Designing a minibinder against a Bacillus DUF6944 family repetitive protein

A helical surface that mixes hydrocarbon side chains with amides and carboxylates poses a double problem: a binder must cover the nonpolar patches while compensating any polar group that it separates from water. The target, a DUF6944 family repetitive protein from Bacillus, presents such a surface to a 64-residue minibinder with two contacting helices. All structures and outcomes described here are computed predictions, unverified by measurement.

Target sequence: MTKGSPNNSPPKEQPSSKYKENNEEKELVILQLKKQVAANLWFQAIAQISEAIALTKLLYLREQSIGEEKIVAGVWVQAIGQLIEAIGVLNQLNAEDQASLYEGQRTAITGDWIQSFGNAIEALGGERVLYDELISNGSGFVP

Starting binder sequence: MFSPEEIASKKKNTTAQIEAAEKELSRIERSGSDSDEAEIFAARLRRQIRQGQSALDLLDALED

Predicted complex (target, then binder):
């Protein structure tokens, strides 16, 4: 309990103890699922950061192309957005008042938008890779 | 993200991301490319689709 006894609330229409126990079981399941969502977001952020690092190293080990540079940039933007979203969700779980809850929600939504922007950047990079391959394979010659 | 409005918004965005990833994956498959770069991109898209579907399942459970 974040503050004093829950009995400080106005008394409910004395529901049966079965109703109260059932609601408590549902509240525990909901809390567990919320923690699962938060954990999933953190695992995704770690995986994206690890992949961003690997793709960055690969970019420097190979002849760089504009398409690969965009893919790597998009992956980093996604990783940053994913991390911000995970922080926002964690802040919602830890929020003790409505102002903190609202700020956590805004942070999570902002992270989601940054991820979407990163997805678009990556997609543009991927399309450039395919275009460059088409030109290189389709002609075999460059006038 | 835990209010019904936030859950609905996250589901909508996640669904859009899955659909975009499926379109890009289809383009790679139709291109016939097997370059390392295209395979890495395709692998990322497949993972994004699986992770998005899993997130939708969790969000559906939260609505119940």
């Amino acid at each position: 309990m974040t503050k004093g006894s829950p009995n400080n609330s106005p008394p409910k229409e004395q529901p049966s103890s079965k109703y109260k126990e059932n609601n408590e079981e549902k509240e525990l399941v909901i809390l567990q699922l919320k923690k699962q969502v938060a954990a999933n977001l953190w695992f995704q952020a770690i995986a994206q950061i690890s992949e961003a690092i690997a793709l960055t190293k690969l970019l420097y080990l190979r002849e760089q192309s504009i398409g690969e540079e965009k893919i790597v940039a998009g992956v980093w933007v996604q990783a940053i957005g994913q991390l911000i979203e995970a922080i926002g969700v964690l802040n919602q779980l830890n929020a003790e008042d409505q102002a903190s809850l609202y700020e956590g929600q805004r942070t999570a939504i902002t992270g989601d938008w940054i991820q979407s922007f990163g997805n678009a950047i990556e997609a543009l990079g991927g399309e450039r890779v395919l275009y460059d391959e088409l030109i290189s394979n389709g002609s075999g010659f460059v006038p | 993200m835990f209010s019904p409005e936030e859950i609905a918004s996250k589901k909508k965005n996640t669904t859009a991301q899955i659909e975009a990833a499926e379109k890009e994956l289809s383009r790679i498959e139709r291109s016939g490319s097997d370059s390392d770069e295209a395979e890495i991109f395709a692998a990322r898209l497949r993972r994004q689709i699986r992770q998005g579907q899993s997130a939708l399942d969790l969000l559906d459970a939260l609505e119940d």

Each trial makes one or more replacements in the baseline, the best design up to that point. Residues belong to the binder unless assigned to the target.

1. S33D and F41I replace a loop serine that hydrogen-bonds to target E133 and a second-helix phenylalanine resting against target E122 and G126. This variant is predicted to be a weaker binder than the baseline and is discarded. The model cannot place it reliably. Aspartate may repel the target glutamate, or isoleucine may fit less well than a flat ring, but the effects cannot be separated.

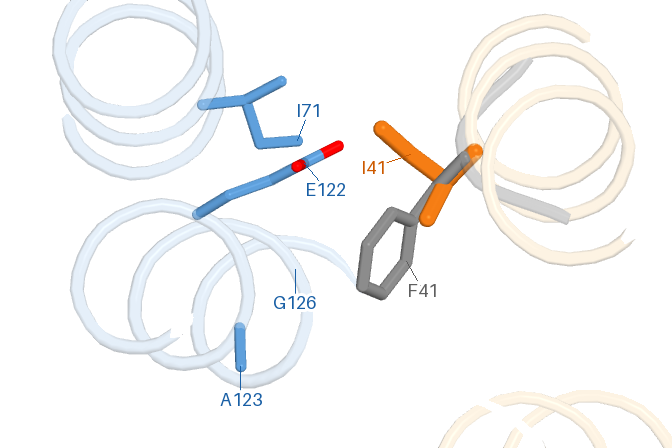
F41I overlaid on the earlier pose, with the old side chain gray, the new one orange, and target I71, E122, A123 and G126 blue. Dashes in these pictures mark polar contacts in a single prediction; a bond that most other predictions lack is treated as absent in the text.

2. F41W alone enlarges the ring lying against target E122 and G126. Swapping in tryptophan is expected to leave a weaker binder, so F41 stays. No dependable binding geometry emerges; the indole may be hard to accommodate in the starting interface.

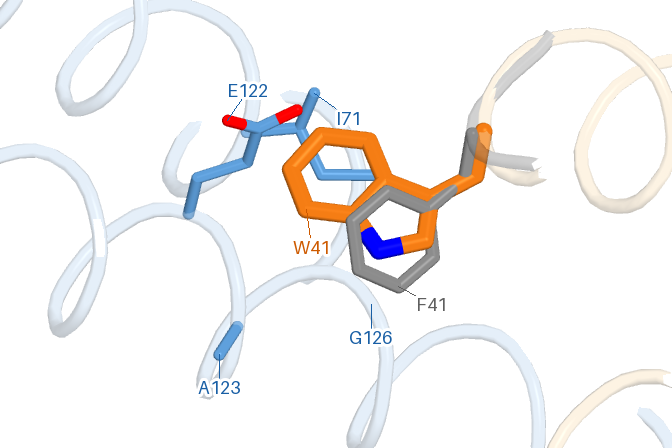
F41W overlaid on the earlier pose, near target I71, E122, A123 and G126.

3. M1V, S33L and D36E are made together. M1 contacts target V37 and V89, with a backbone hydrogen bond to target Q92; S33 bonds to target E133, and D36 forms a salt bridge with target R62. The modelled interaction loses strength against the baseline, and none is kept. The pose is uncertain. Both variants lacking the S33 hydroxyl have fared poorly, but neither isolates that loss.

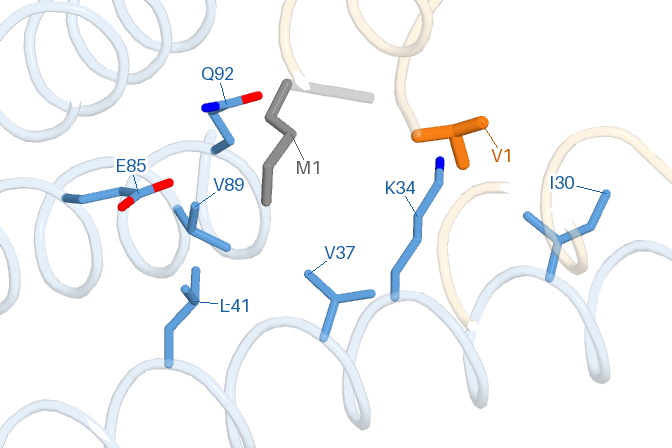
M1V overlaid on the earlier pose, near target V37, V89 and Q92.

4. I40V and Q51F alter the second helix, where I40 grazes target L55 and L58 and Q51 lies against target Q44. Benchmarked against the baseline, the variant ranks higher for predicted binding, and both replacements are carried forward. The binder shifts: V40 settles against both leucines, F51 retains the glutamine contact, and R47 reaches target A47, while Q17 loses its bond to target S116. Closer seating of the second helix may explain the gain, which belongs to the pair.

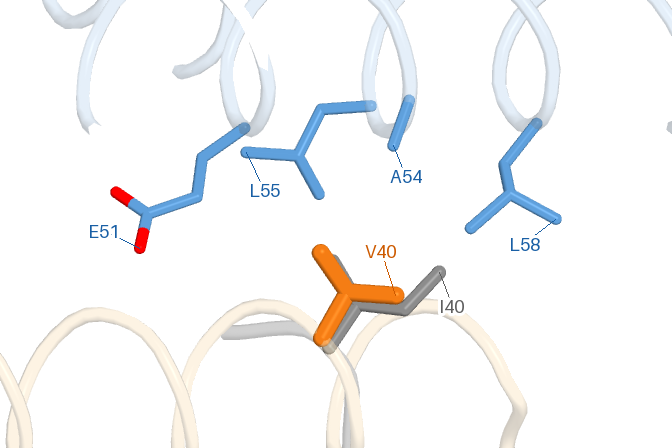
I40V near target L55 and L58, with the earlier binder overlaid on the new pose.

5. K10H and N13K change the first helix, where K10 forms salt bridges with target E85 and D112, and N13 now only brushes that aspartate. This variant is predicted to be a far weaker binder than the baseline and is set aside. It has no reliable pose. Histidine, shorter and mostly neutral, probably cannot bridge both carboxylates, although the new lysine could also be responsible.

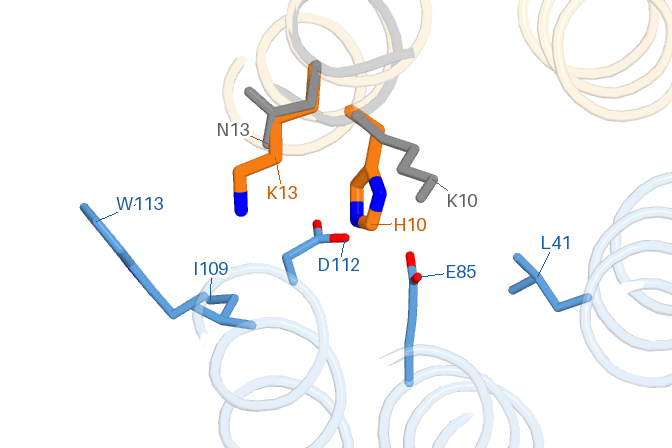
K10H and N13K overlaid on the earlier pose, near target E85, I109 and D112.

6. E6M replaces a first-helix glutamate that rests against target Q105. Swapping in methionine is expected to make a far stronger binder, and this becomes the baseline. M6 keeps the same partner, while the backbone of F51 gains a hydrogen bond to target N40. The local contacts scarcely explain so large a gain. Possibly an uncharged side chain costs less to withdraw from water here than a carboxylate.

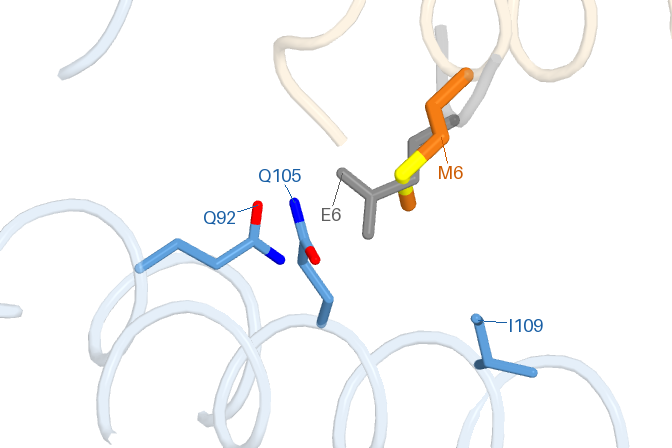
E6M with target Q92, Q105 and I109.

7. F41Y adds a hydroxyl to a ring that now contacts target L55, F141 and P143. The computed interaction loses much strength against the baseline, so phenylalanine remains. Y41 lies instead against target I71, E122 and G126, and the distant contacts of F51 with target N40 and L62 with target L33 disappear. Accommodating a hydroxyl at the ring tip may disturb the seating of the whole helix.

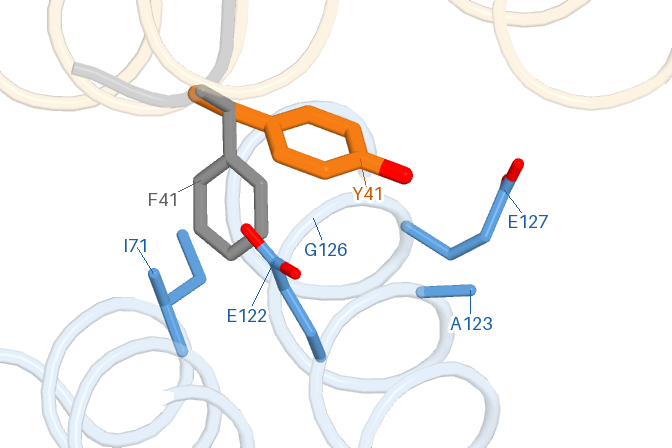
F41Y near target I71, E122 and G126, with the earlier binder overlaid on the new pose.

8. E24L replaces a first-helix glutamate in marginal contact with target P143. Compared with the baseline, the variant ranks far lower for predicted binding and is dropped. L24 meets target A123 and E127, but the binder moves, separating D36 and E37 from target L58 and V40 from target L55. New contacts on one helix seem to come at the expense of packing on the other.

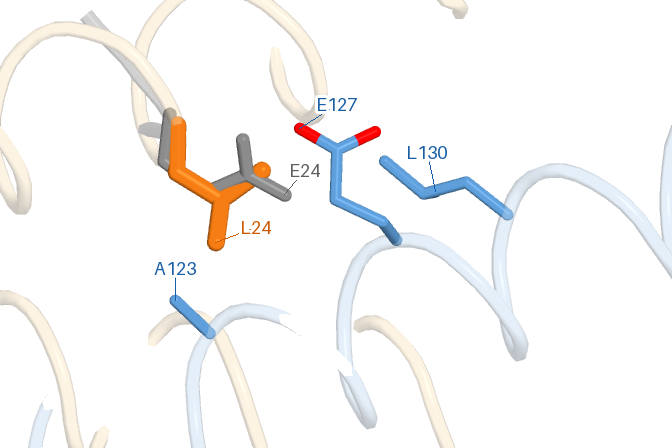
E24L near target A123, E127 and L130, with the earlier binder overlaid on the new pose.

9. R27K preserves the charge of a first-helix residue that skims target V142 and P143. This variant is modelled as a far weaker binder than the baseline, and arginine stays. K27 finds no lasting partner; E37 loses contact with target L58, and F51 its bond to target N40. The broader guanidinium group may matter, but its faint contacts do not explain the size of the loss.

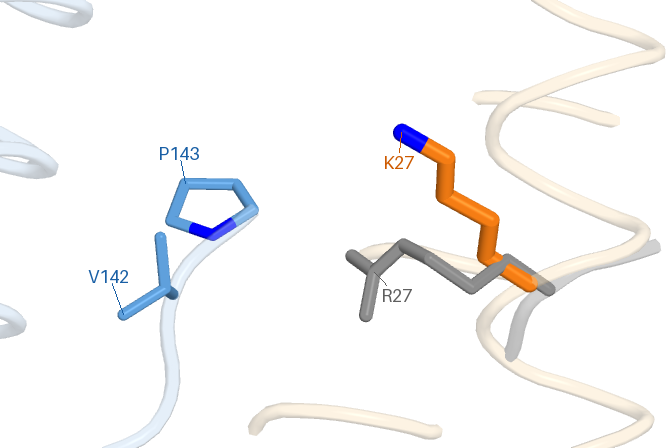
R27K with target V142 and P143.

10. R47L replaces a second-helix arginine that covers target A47, hydrogen-bonds to target Q48 and forms a salt bridge with target E51. Swapping in leucine is expected to leave a far weaker binder, so the baseline stands. No trustworthy pose results. Leucine can supply neither polar interaction, which is the likely cause.

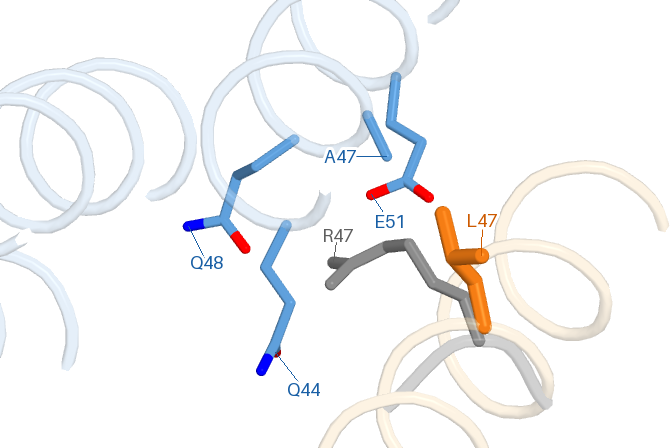
R47L overlaid on the earlier pose, near target Q44, A47, Q48 and E51.

11. E37F replaces a glutamate early in the second helix that touches target L58 and F141 and pairs with target R62. The predicted interaction gains strength over the baseline, and the replacement is kept. F37 lies among target L55, L58, E68, I71 and V72, and V40 regains contact with target L58. Covering this largely nonpolar patch with a ring appears to be worth more than the salt bridge.

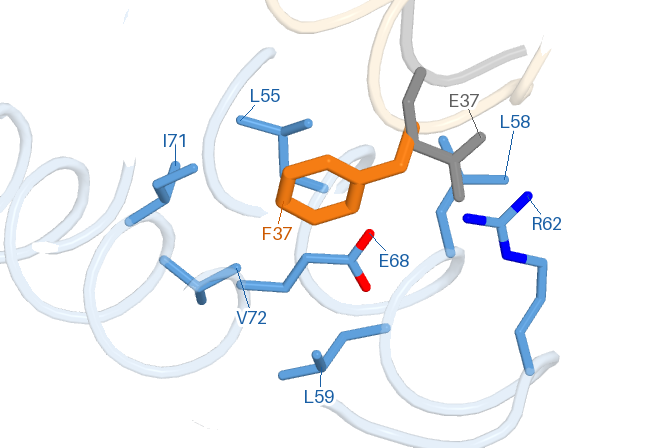
E37F with target L55, L58, R62, E68, I71 and V72.

12. F41W and S54E both alter the second helix. F41 now contacts target L55, I71 and E122, while S54 just reaches target N40. Set against the baseline, the variant ranks about equally for predicted binding and is not adopted. W41 meets target I71 and G126 and hydrogen-bonds to target E122; E54 remains peripheral, and M1 and M6 lose contacts. The contrast with trial 2 suggests that tolerance of tryptophan depends on its surroundings, although compensation by E54 is possible.

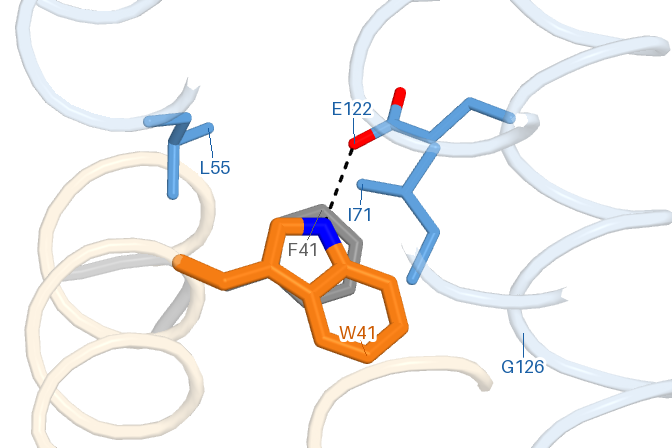
F41W with target L55, I71, E122 and G126.

13. F37E and F51Q restore two starting residues. F37 occupies the patch around target L55, I71 and V72, while F51 contacts target F43 and Q44 and bonds through its backbone to target N40. This variant is predicted to be a far weaker binder than the baseline, so both rings stay. Its placement is unresolved. The loss agrees with trial 11 but does not establish the separate value of F51.

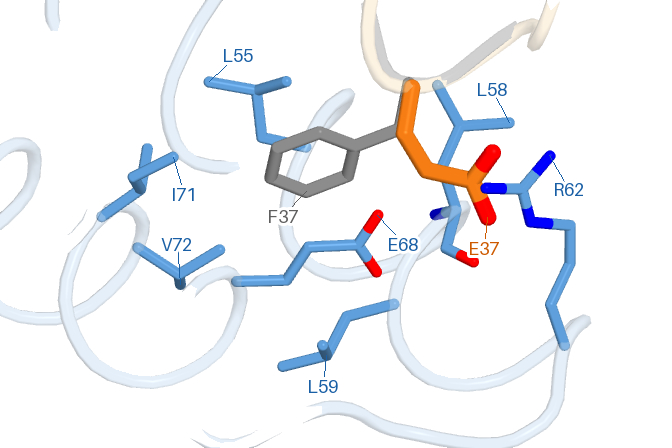
F37E overlaid on the earlier pose, near target L55, L58, E68, I71 and V72.

14. S33N, R44H and A55L span the loop and second helix. S33 and A55 lightly touch target E133 and N40, respectively. R44 forms salt bridges with target E51 and E122, bonds to target Q48 and Q78, and contacts target V75. Swapping in all three is expected to give a stronger binder, which becomes the baseline. N33 hydrogen-bonds to target E133, H44 bonds to target E51 and E122 while retaining the valine contact, and binder L55 covers target V37 and N40. The added bond, compact histidine and extra packing may each help, but none is tested alone.

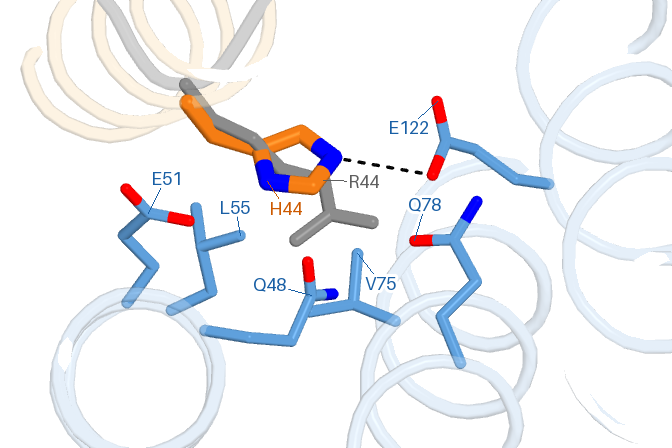
R44H with target Q48, E51, V75, Q78 and E122.

15. F2Y, S35Q and L55Q come together. F2, in the terminal loop, sits among target K34, V37, V89, Q92 and L93; loop residue S35 bonds to target R62; binder L55 contacts target V37 and N40. The modelled interaction loses much strength against the baseline, and all three are rejected. Y2 retains only target K34 and Q92, Q35 preserves the arginine bond, and Q55 trades packing for a bond to target N40. Lost nonpolar contact at positions 2 and 55 is a plausible cause.

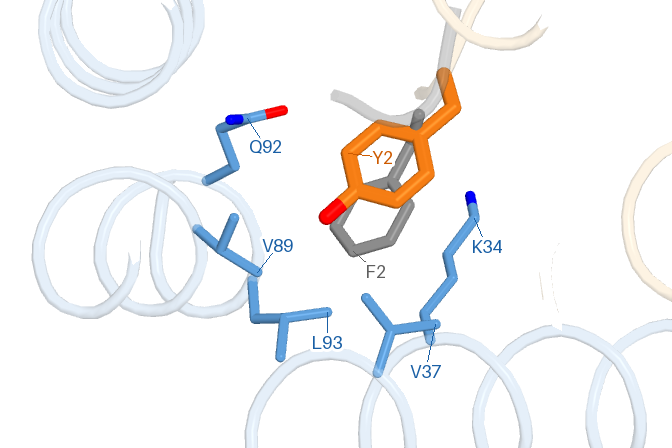
F2Y with target K34, V37, V89, Q92 and L93.

16. E24R reverses the charge of a glutamate now lying against the similarly charged target E122. Benchmarked against the baseline, the variant ranks about equally for computed binding, and E24 stays. R24 forms a salt bridge with target E122, bonds to the backbone of target N119 and touches target A123 and P143, while S35 loses its bond to target R62. That loss, with the cost of desolvating and ordering arginine, may cancel the gains.

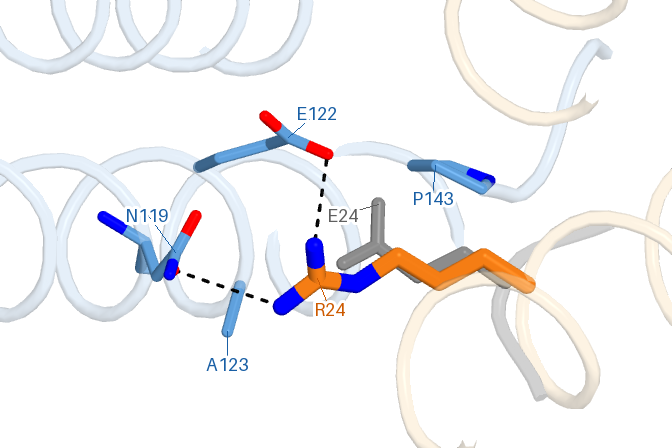
E24R with target N119, E122, A123 and P143.

17. F2W and R47Q alter the ring lodged among target K34, V37, V89, Q92 and L93, and the arginine that now bonds to target Q44 and Q48 and pairs with target E51. This variant is predicted to be a weaker binder than the baseline and is not kept. W2 retains all those neighbours except target Q92, whereas Q47 only grazes target A47 and E51. Loss of the arginine's polar network would fit trial 10, though tryptophan may contribute.

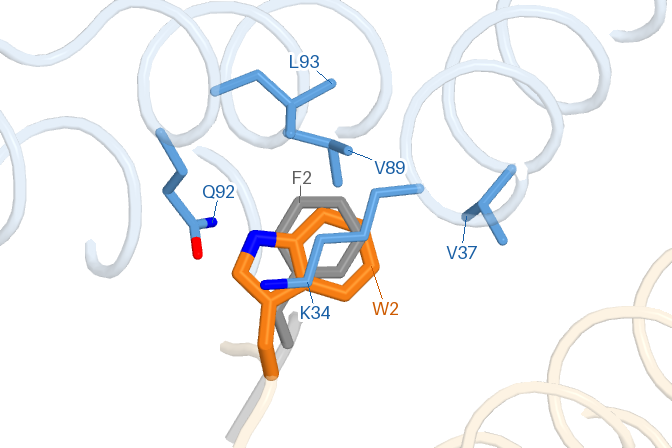
F2W with target K34, V37, V89, Q92 and L93.

The best design is that of trial 14, carrying E6M, S33N, E37F, I40V, R44H, Q51F and A55L. It is predicted to bind far more strongly than the start, and its interface is modelled with confidence.

Final binder sequence: MFSPEMIASKKKNTTAQIEAAEKELSRIERSGNDSDFAEVFAAHLRRQIRFGQSLLDLLDALED

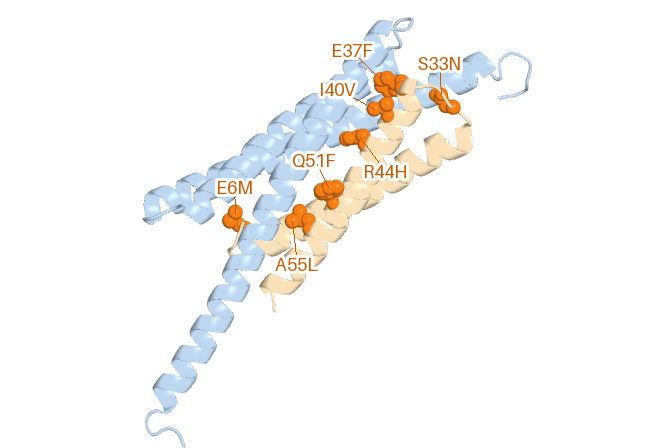
The final complex, with the target pale blue, the binder pale orange, and side chains that differ from the start as orange spheres.

The predictions favor nonpolar packing on either side of a polar centre. The clearest gains come from methionine at position 6, beside target Q105 and I109, and phenylalanine at 37, against target L55, I71 and V72. V40 and F41 extend the latter patch, while F2 and binder L55 cover the region around target V37, and F51 rests on target Q44. Support for the side chains at 2, 40, 51 and 55 comes only from combined replacements.

The target's carboxylates appear to want cations or hydrogen-bond donors: arginine at 47 for target E51 and, less directly tested, lysine at 10 for target E85 and D112, histidine at 44 between target E51 and E122, and asparagine at 33 for target E133. Position 24 accepts glutamate or arginine about equally. The predictions disfavor leucine at 24 or 47, lysine in place of R27, tyrosine at 41, and the combination that makes positions 2 and 55 more polar. Tryptophan at 41 is at best tolerated, leaving phenylalanine the preferred ring there.